The target is a plasmid stabilization system protein from Owenweeksia hongkongensis. Its binding site spans two helices, the loop joining them and a nearby strand, with exposed hydrophobic side chains bordered by polar and acidic ones.

Target sequence: MEGYREIYWESLAQAKLNKVLLYLLENWEGKHATQFFDKLNGIVKKLARNPEIGTRIGPTQGSYSFPYSYYRVVYHFDKEKLIVTNFIDMRSSEELK

Starting binder, a helical miniprotein of 82 residues: SNEEIASILELILKVASTRIGNEFIIDLIEKALKILEKKVKLDDEIKSLIYQALDMAESNPDDWDPFKDYLKEVIEEVKKKQ

Co-folded model of the target and the binder:
Amino acid sequence: MEGYREIYWESLAQAKLNKVLLYLLENWEGKHATQFFDKLNGIVKKLARNPEIGTRIGPTQGSYSFPYSYYRVVYHFDKEKLIVTNFIDMRSSEELK
Amino acid sequence: SNEEIASILELILKVASTRIGNEFIIDLIEKALKILEKKVKLDDEIKSLIYQALDMAESNPDDWDPFKDYLKEVIEEVKKKQ
């Protein structure tokens, strides 16, 4: 009944997602981008219910990540909110933070 | 194809239904339309409907319910045409 956190995306994570979706639209059929987002959205909803299923990262409090395809969803949470802070392509040299 | 158009519009609708900022969505729509125009020949009627949807999103940044409702109708119209 209770326990659903509201889901927020920080601007960096939004920009990263936008870049991935546009790449998929440009290089694949549009339904692939839609399916990608549907699955990602489902994962984020699952994390909003039970955010501790992810992996704790970094020295900062509350930082977690969860895998999806070649990416990791980076997020913080509290009792009321799940905040997606980054969306990292693990094939890149970007550090998991 | 009309399936490709519908798929891209459905993506836009899904993203607009999340708590992603208006600027992010408008940027996505503009860039997605450029990609779509490269991939398919857009019927003038469909192109007009899509640009009208974009105008609604830009004109009403505090209330996207009309934009989303209109976009749902455009998607259905696109699916019916082929």

Every gain, loss or tie described here is a computational estimate, as are the structures, and nothing was measured. Each design was made from the reference, the best binder up to that point, and compared with it.

The first design was R19K+F24N+L54I. In the binder's loop, R19 formed a salt bridge with target E6; F24 on helix 2 covered target Q14, A15 and N18; and L54 on helix 3 had no steady target contact. Predicted binding was essentially unchanged. Lysine kept the bridge and asparagine still met Q14 and N18, suggesting that position 24 did not need an aromatic ring.

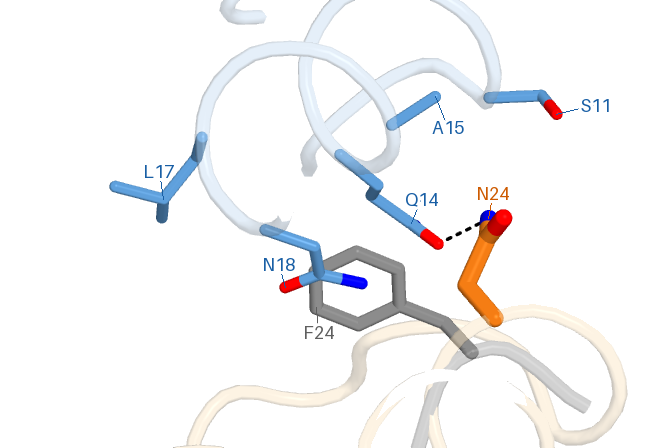
F24N, with the old side chain in gray, the new one in orange, and target residues including Q14, A15 and N18 in blue. In every panel, a dashed line is a polar contact in that particular model; some don't hold up in repeat predictions, and the text doesn't count them.

I20L+D27N+A32L altered a loop residue resting on target W9 and Q14, an aspartate hydrogen-bonded to target N18, and an alanine grazing target L22 and L25. It underperformed in silico. Both leucines packed against those same neighbors, but N27 lost the hydrogen bond and binder helix 1 shed contacts, perhaps outweighing the added packing.

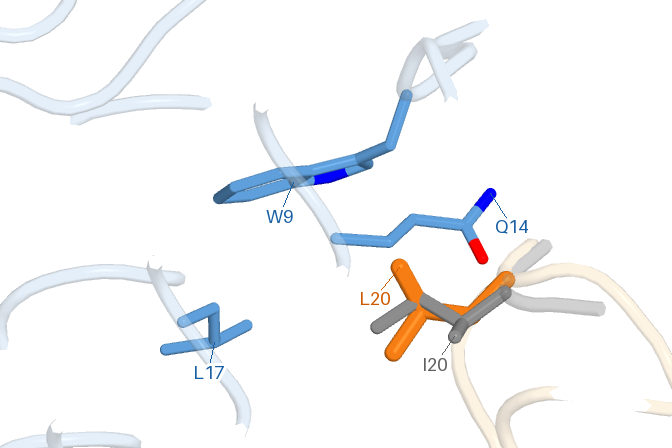
I20L beside target W9, Q14 and L17.

On helix 1, E4D+L11A changed a glutamate that met target E29 and the G30 backbone, and a leucine nestled among target L21, L25, A33 and F37. The pair was predicted to impair binding. Alanine hardly reached the hydrophobic patch, while aspartate lost the backbone hydrogen bond and sat near the like-charged E29. Either could explain the loss.

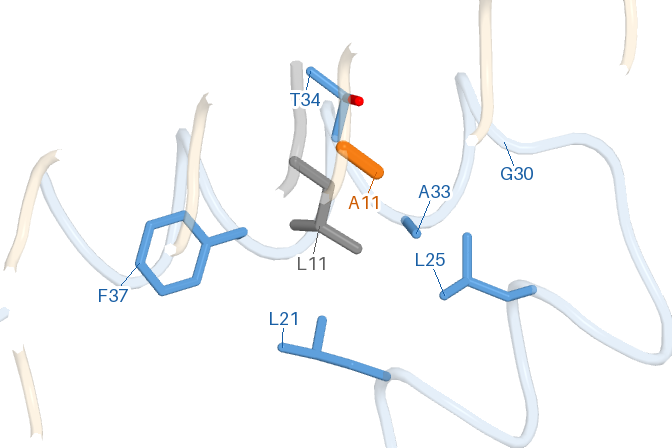
L11A among target L21, L25, A33 and F37.

V15M+A32Y enlarged a valine touching target F37 and the alanine near target L22 and L25. This was expected to be a weaker binder. Methionine also reached target L21 and tyrosine lay against L22 and L25, but binder L11 lost L21 and the R19 salt bridge disappeared. The extra bulk may have displaced existing contacts.

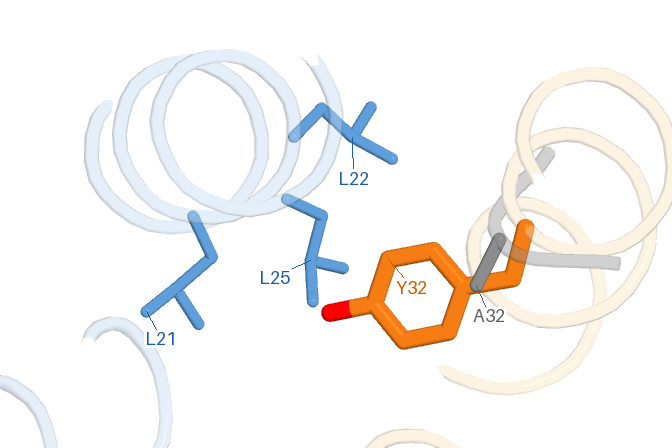
A32Y facing target L21, L22 and L25.

Next came V15T+F24H+K39H. V15 touched target F37, F24 covered the surface around target Q14, and K39 hydrogen-bonded to the backbone of target L25 and W28. The design underperformed in silico. H24 gained a hydrogen bond to target S11, but H39 merely rested on W28. Losing the backbone bonds, or placing polar threonine against F37, may have been the cost.

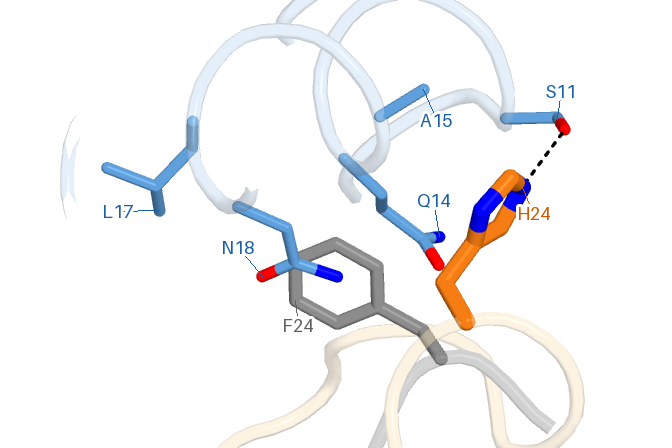
F24H near target S11, Q14, A15 and N18.

D27S+K39I replaced the helix 2 side chains that hydrogen-bonded to target N18 and to the backbone of target L25 and W28. It was predicted to impair binding severely. Serine only brushed N18, isoleucine found no steady partner, and binder E4 lost its hold on the target loop. These polar links probably helped seat the helices.

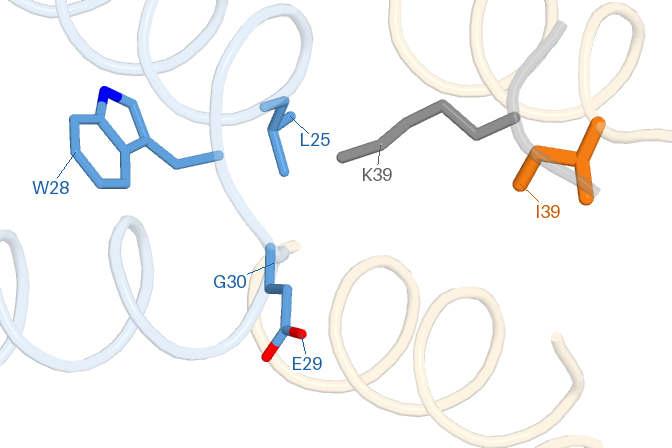
K39I by target L25, W28, E29 and G30.

R19H+F24E+L28F changed the arginine paired with target E6, the ring over target Q14, A15 and N18, and a helix 2 leucine touching target N18 and L22. It outperformed the starting binder in silico and became the reference. F28 reached target L21 as well, E24 retained Q14 and a backbone hydrogen bond to N18, and H19 gave up the salt bridge. Fuller hydrophobic packing by F28 is a plausible reason, although it was not tested alone.

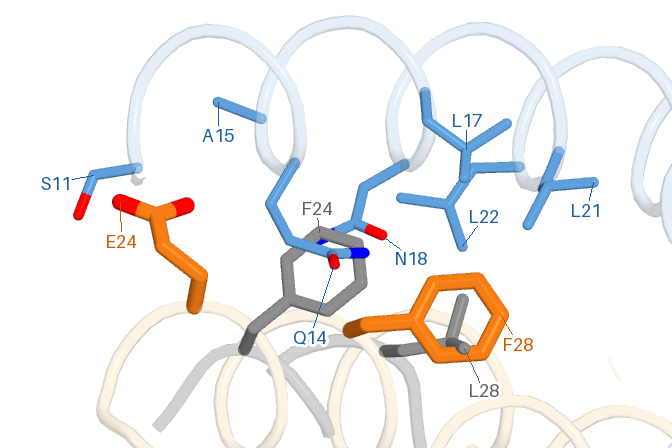
F24E+L28F against target Q14, N18, L21 and L22.

In S7E+L11I+E24K, the outgoing serine touched target G30, the leucine target L25, A33 and F37, and the glutamate target Q14 and N18. Predicted binding stayed about level, and the mutations were not kept. Isoleucine held the same patch and lysine added target S11. E7 bonded to the backbone of target K31 but approached the acidic E29, so gains and losses may have cancelled.

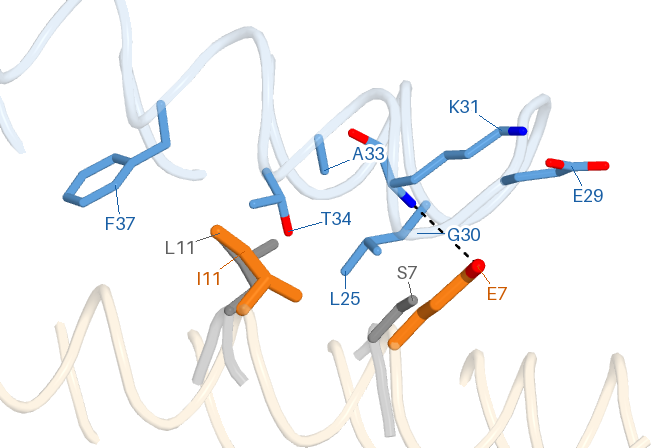
S7E+L11I with target L25, E29, G30, K31 and F37.

I8L+E24K paired the same replacement of E24, beside target Q14, with a change to the helix 1 isoleucine on target L25. The result was expected to be a weaker binder. L8 still touched L25 and K24 again reached S11, but binder E4 lost target E29 and G30. The different branching of leucine might have shifted helix 1.

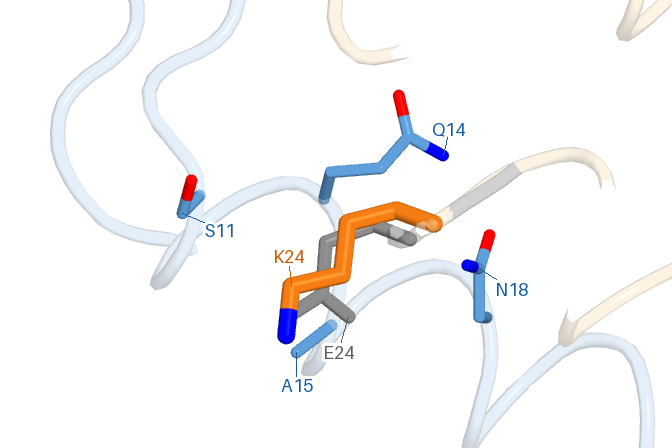
E24K next to target S11, Q14, A15 and N18.

T18H+I35N changed a loop threonine on target F37 and a helix 2 isoleucine spanning target L22, L25 and E26. In silico, it underperformed by a wide margin. Histidine stayed on F37, whereas asparagine retained only L25. A polar amide was probably a poor cover for the target's leucines.

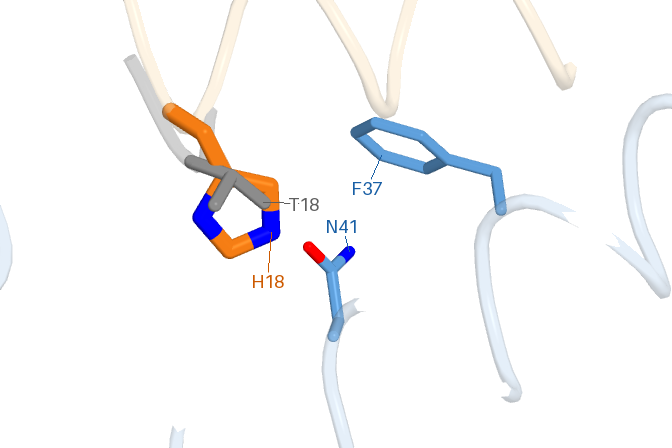
T18H beside target F37 and N41.

F28L+I35F swapped out the ring touching target N18, L21 and L22 and the isoleucine over target L22, L25 and E26. The combination was predicted to impair binding. L28 no longer reached L21, F35 missed L22, and binder E4 and K39 each lost a hydrogen bond. An aromatic ring seemed to fit better at 28 than at 35.

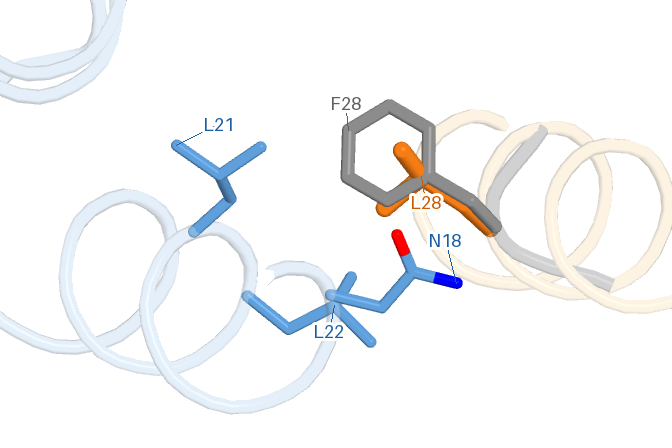
F28L facing target N18, L21 and L22.

T18S+E76A trimmed the threonine on target F37 and a helix 4 glutamate with no steady target contact. The computed effect was roughly neutral, leaving the reference in place. Serine only skimmed F37, which suggests that threonine's contact had contributed little.

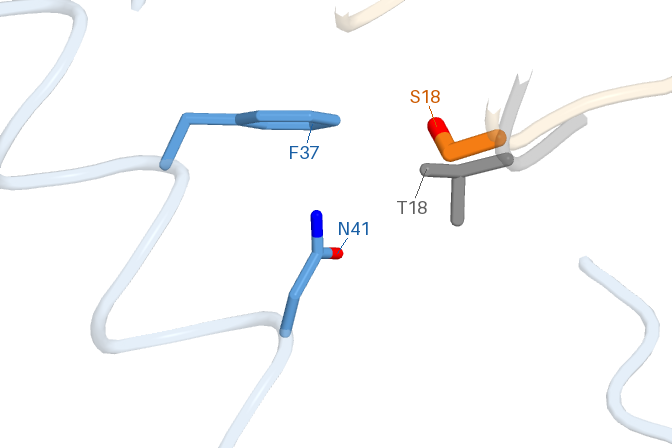
T18S near target F37 and N41.

H19Q+I35L replaced a histidine that grazed target W9 and the isoleucine on target L22, L25 and E26. It roughly matched the reference in silico and was not carried forward. Glutamine lay against W9 and bonded to its backbone, while leucine kept L22 and E26 but lost L25. Both may have been tolerated, or one may have offset the other.

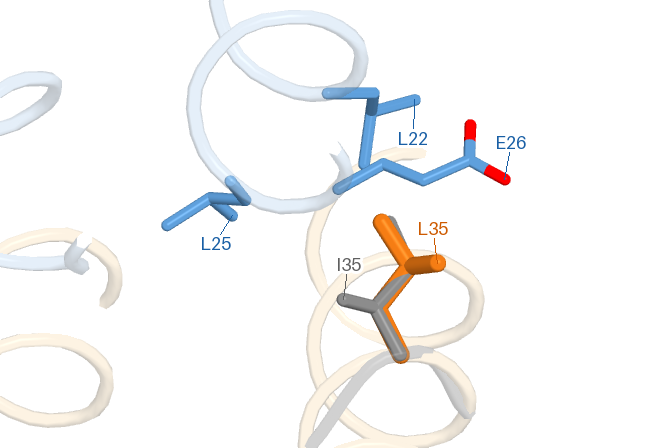
I35L against target L22, L25 and E26.

H19K+I20V changed adjacent loop residues: H19 was only just in reach of target W9, and I20 had no steady partner in this reference. The pair was predicted to improve binding and was adopted. K19 formed a salt bridge with target E6, lay along target Y8 and made a backbone-to-backbone hydrogen bond with W9. V20 met W9 and Q14, and binder T18 also reached W9. The gain likely came from the loop settling against the target strand.

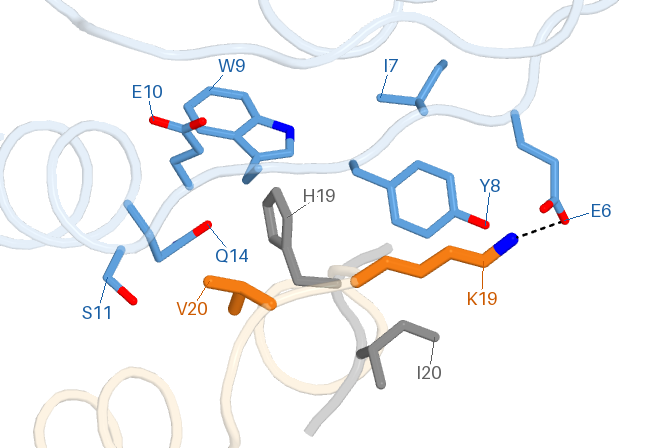
H19K+I20V alongside target E6, Y8, W9 and Q14.

K19P+K80S exchanged that lysine, with its links to target E6, Y8 and W9, and a helix 4 lysine that lacked a target partner. This design was expected to be a weaker binder. Proline made only glancing contact with the strand. It has neither a positive charge nor a backbone NH to donate, which probably explains the loss.

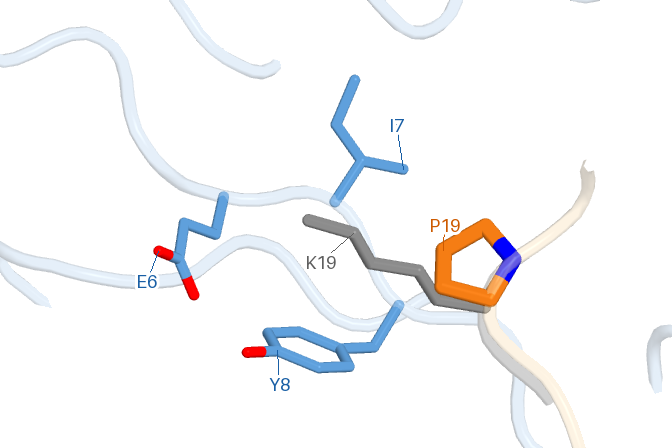
K19P by target E6, I7 and Y8.

V15I+E24D+I35P altered the valine on target F37, the glutamate at target S11 and N18, and the isoleucine over target L22, L25 and E26. It underperformed heavily in silico. I15 added target L21 and D24 hydrogen-bonded to S11, but P35 lost both leucines. Proline also tends to disrupt helices, making it the likeliest cause.

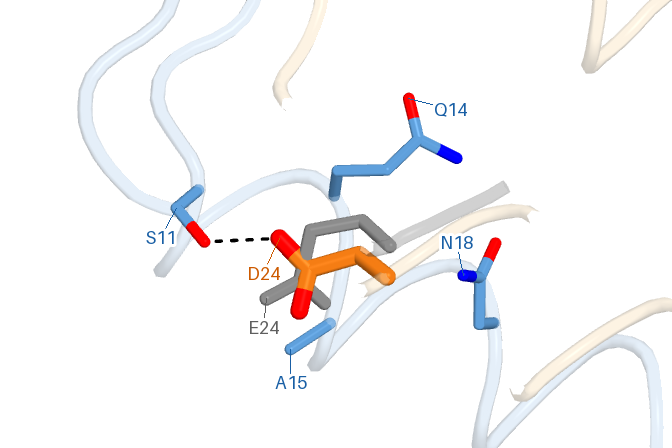
E24D near target S11, Q14, A15 and N18.

V15A+K19H+I35Y changed the residues touching, respectively, target F37, the target strand from E6 to W9, and the target patch of L22, L25 and E26. A much weaker binder was expected. Alanine scarcely reached F37. Histidine met W9 and Q14 but lost the salt bridge and backbone pairing, and tyrosine bonded to the L25 backbone but left L22. The damage may have been shared among all three sites.

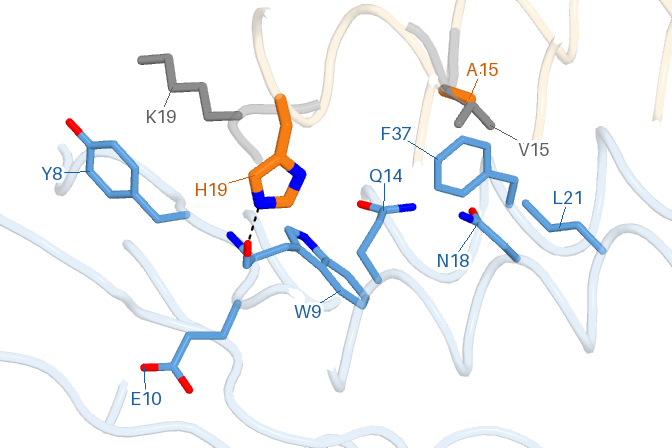
V15A+K19H with target Y8, W9, Q14, L21 and F37.

K14R+T18L replaced a helix 1 lysine, which touched target T34 and F37 and formed a salt bridge with target D38, and the loop threonine then resting on target W9. It outperformed the reference in silico and took its place. Arginine kept those contacts and also packed against D38, while leucine spanned W9 and F37. A hydrophobic link between two aromatic rings and a snugger salt bridge could both have helped.

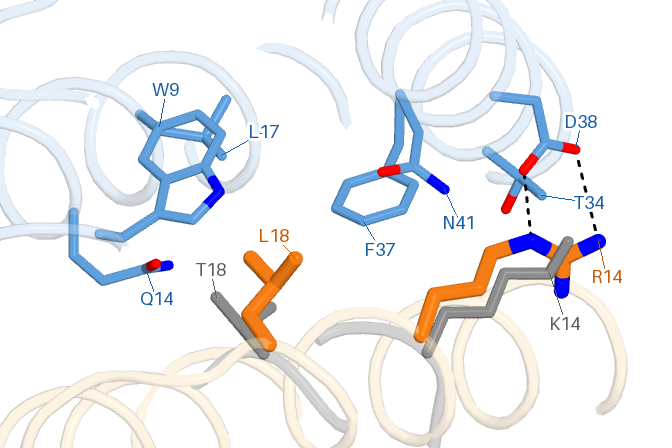
K14R+T18L among target W9, T34, F37 and D38.

That design was the best overall. It carried K14R+T18L+R19K+I20V+F24E+L28F relative to the start, had a confidently modelled interface, and was expected to be a far stronger binder than the original.

Final sequence: SNEEIASILELILRVASLKVGNEEIIDFIEKALKILEKKVKLDDEIKSLIYQALDMAESNPDDWDPFKDYLKEVIEEVKKKQ

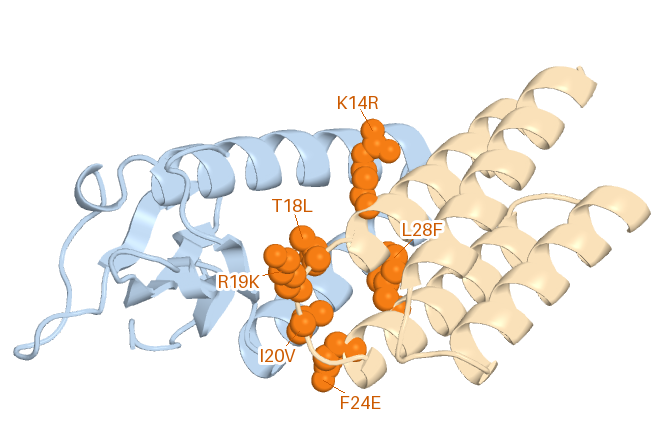
The final complex, with the target in pale blue, the binder in pale orange and the side chains that differ from the start as orange spheres.

For this target, the predictions favor a well-fitted hydrophobic surface over target L21, L22, L25 and F37. On the binder, that means aliphatic side chains at 8, 11, 15 and 35, phenylalanine at 28, and leucine at 18 reaching across to target W9. At the target strand, they favor lysine at 19 together with valine at 20, combining a salt bridge to target E6 with backbone pairing and packing at W9.

Around that core, the favored binder has arginine at 14 for target D38, keeps E4 and K39 for hydrogen bonds to the target backbone, and retains D27. Position 24 can be polar. Because mutations always came in groups, the cautions are inferences, but the predictions argue against alanine at 11 or 15, proline at 19, added bulk at 32, loss of the lysine at 39, and asparagine, proline or an aromatic ring at 35.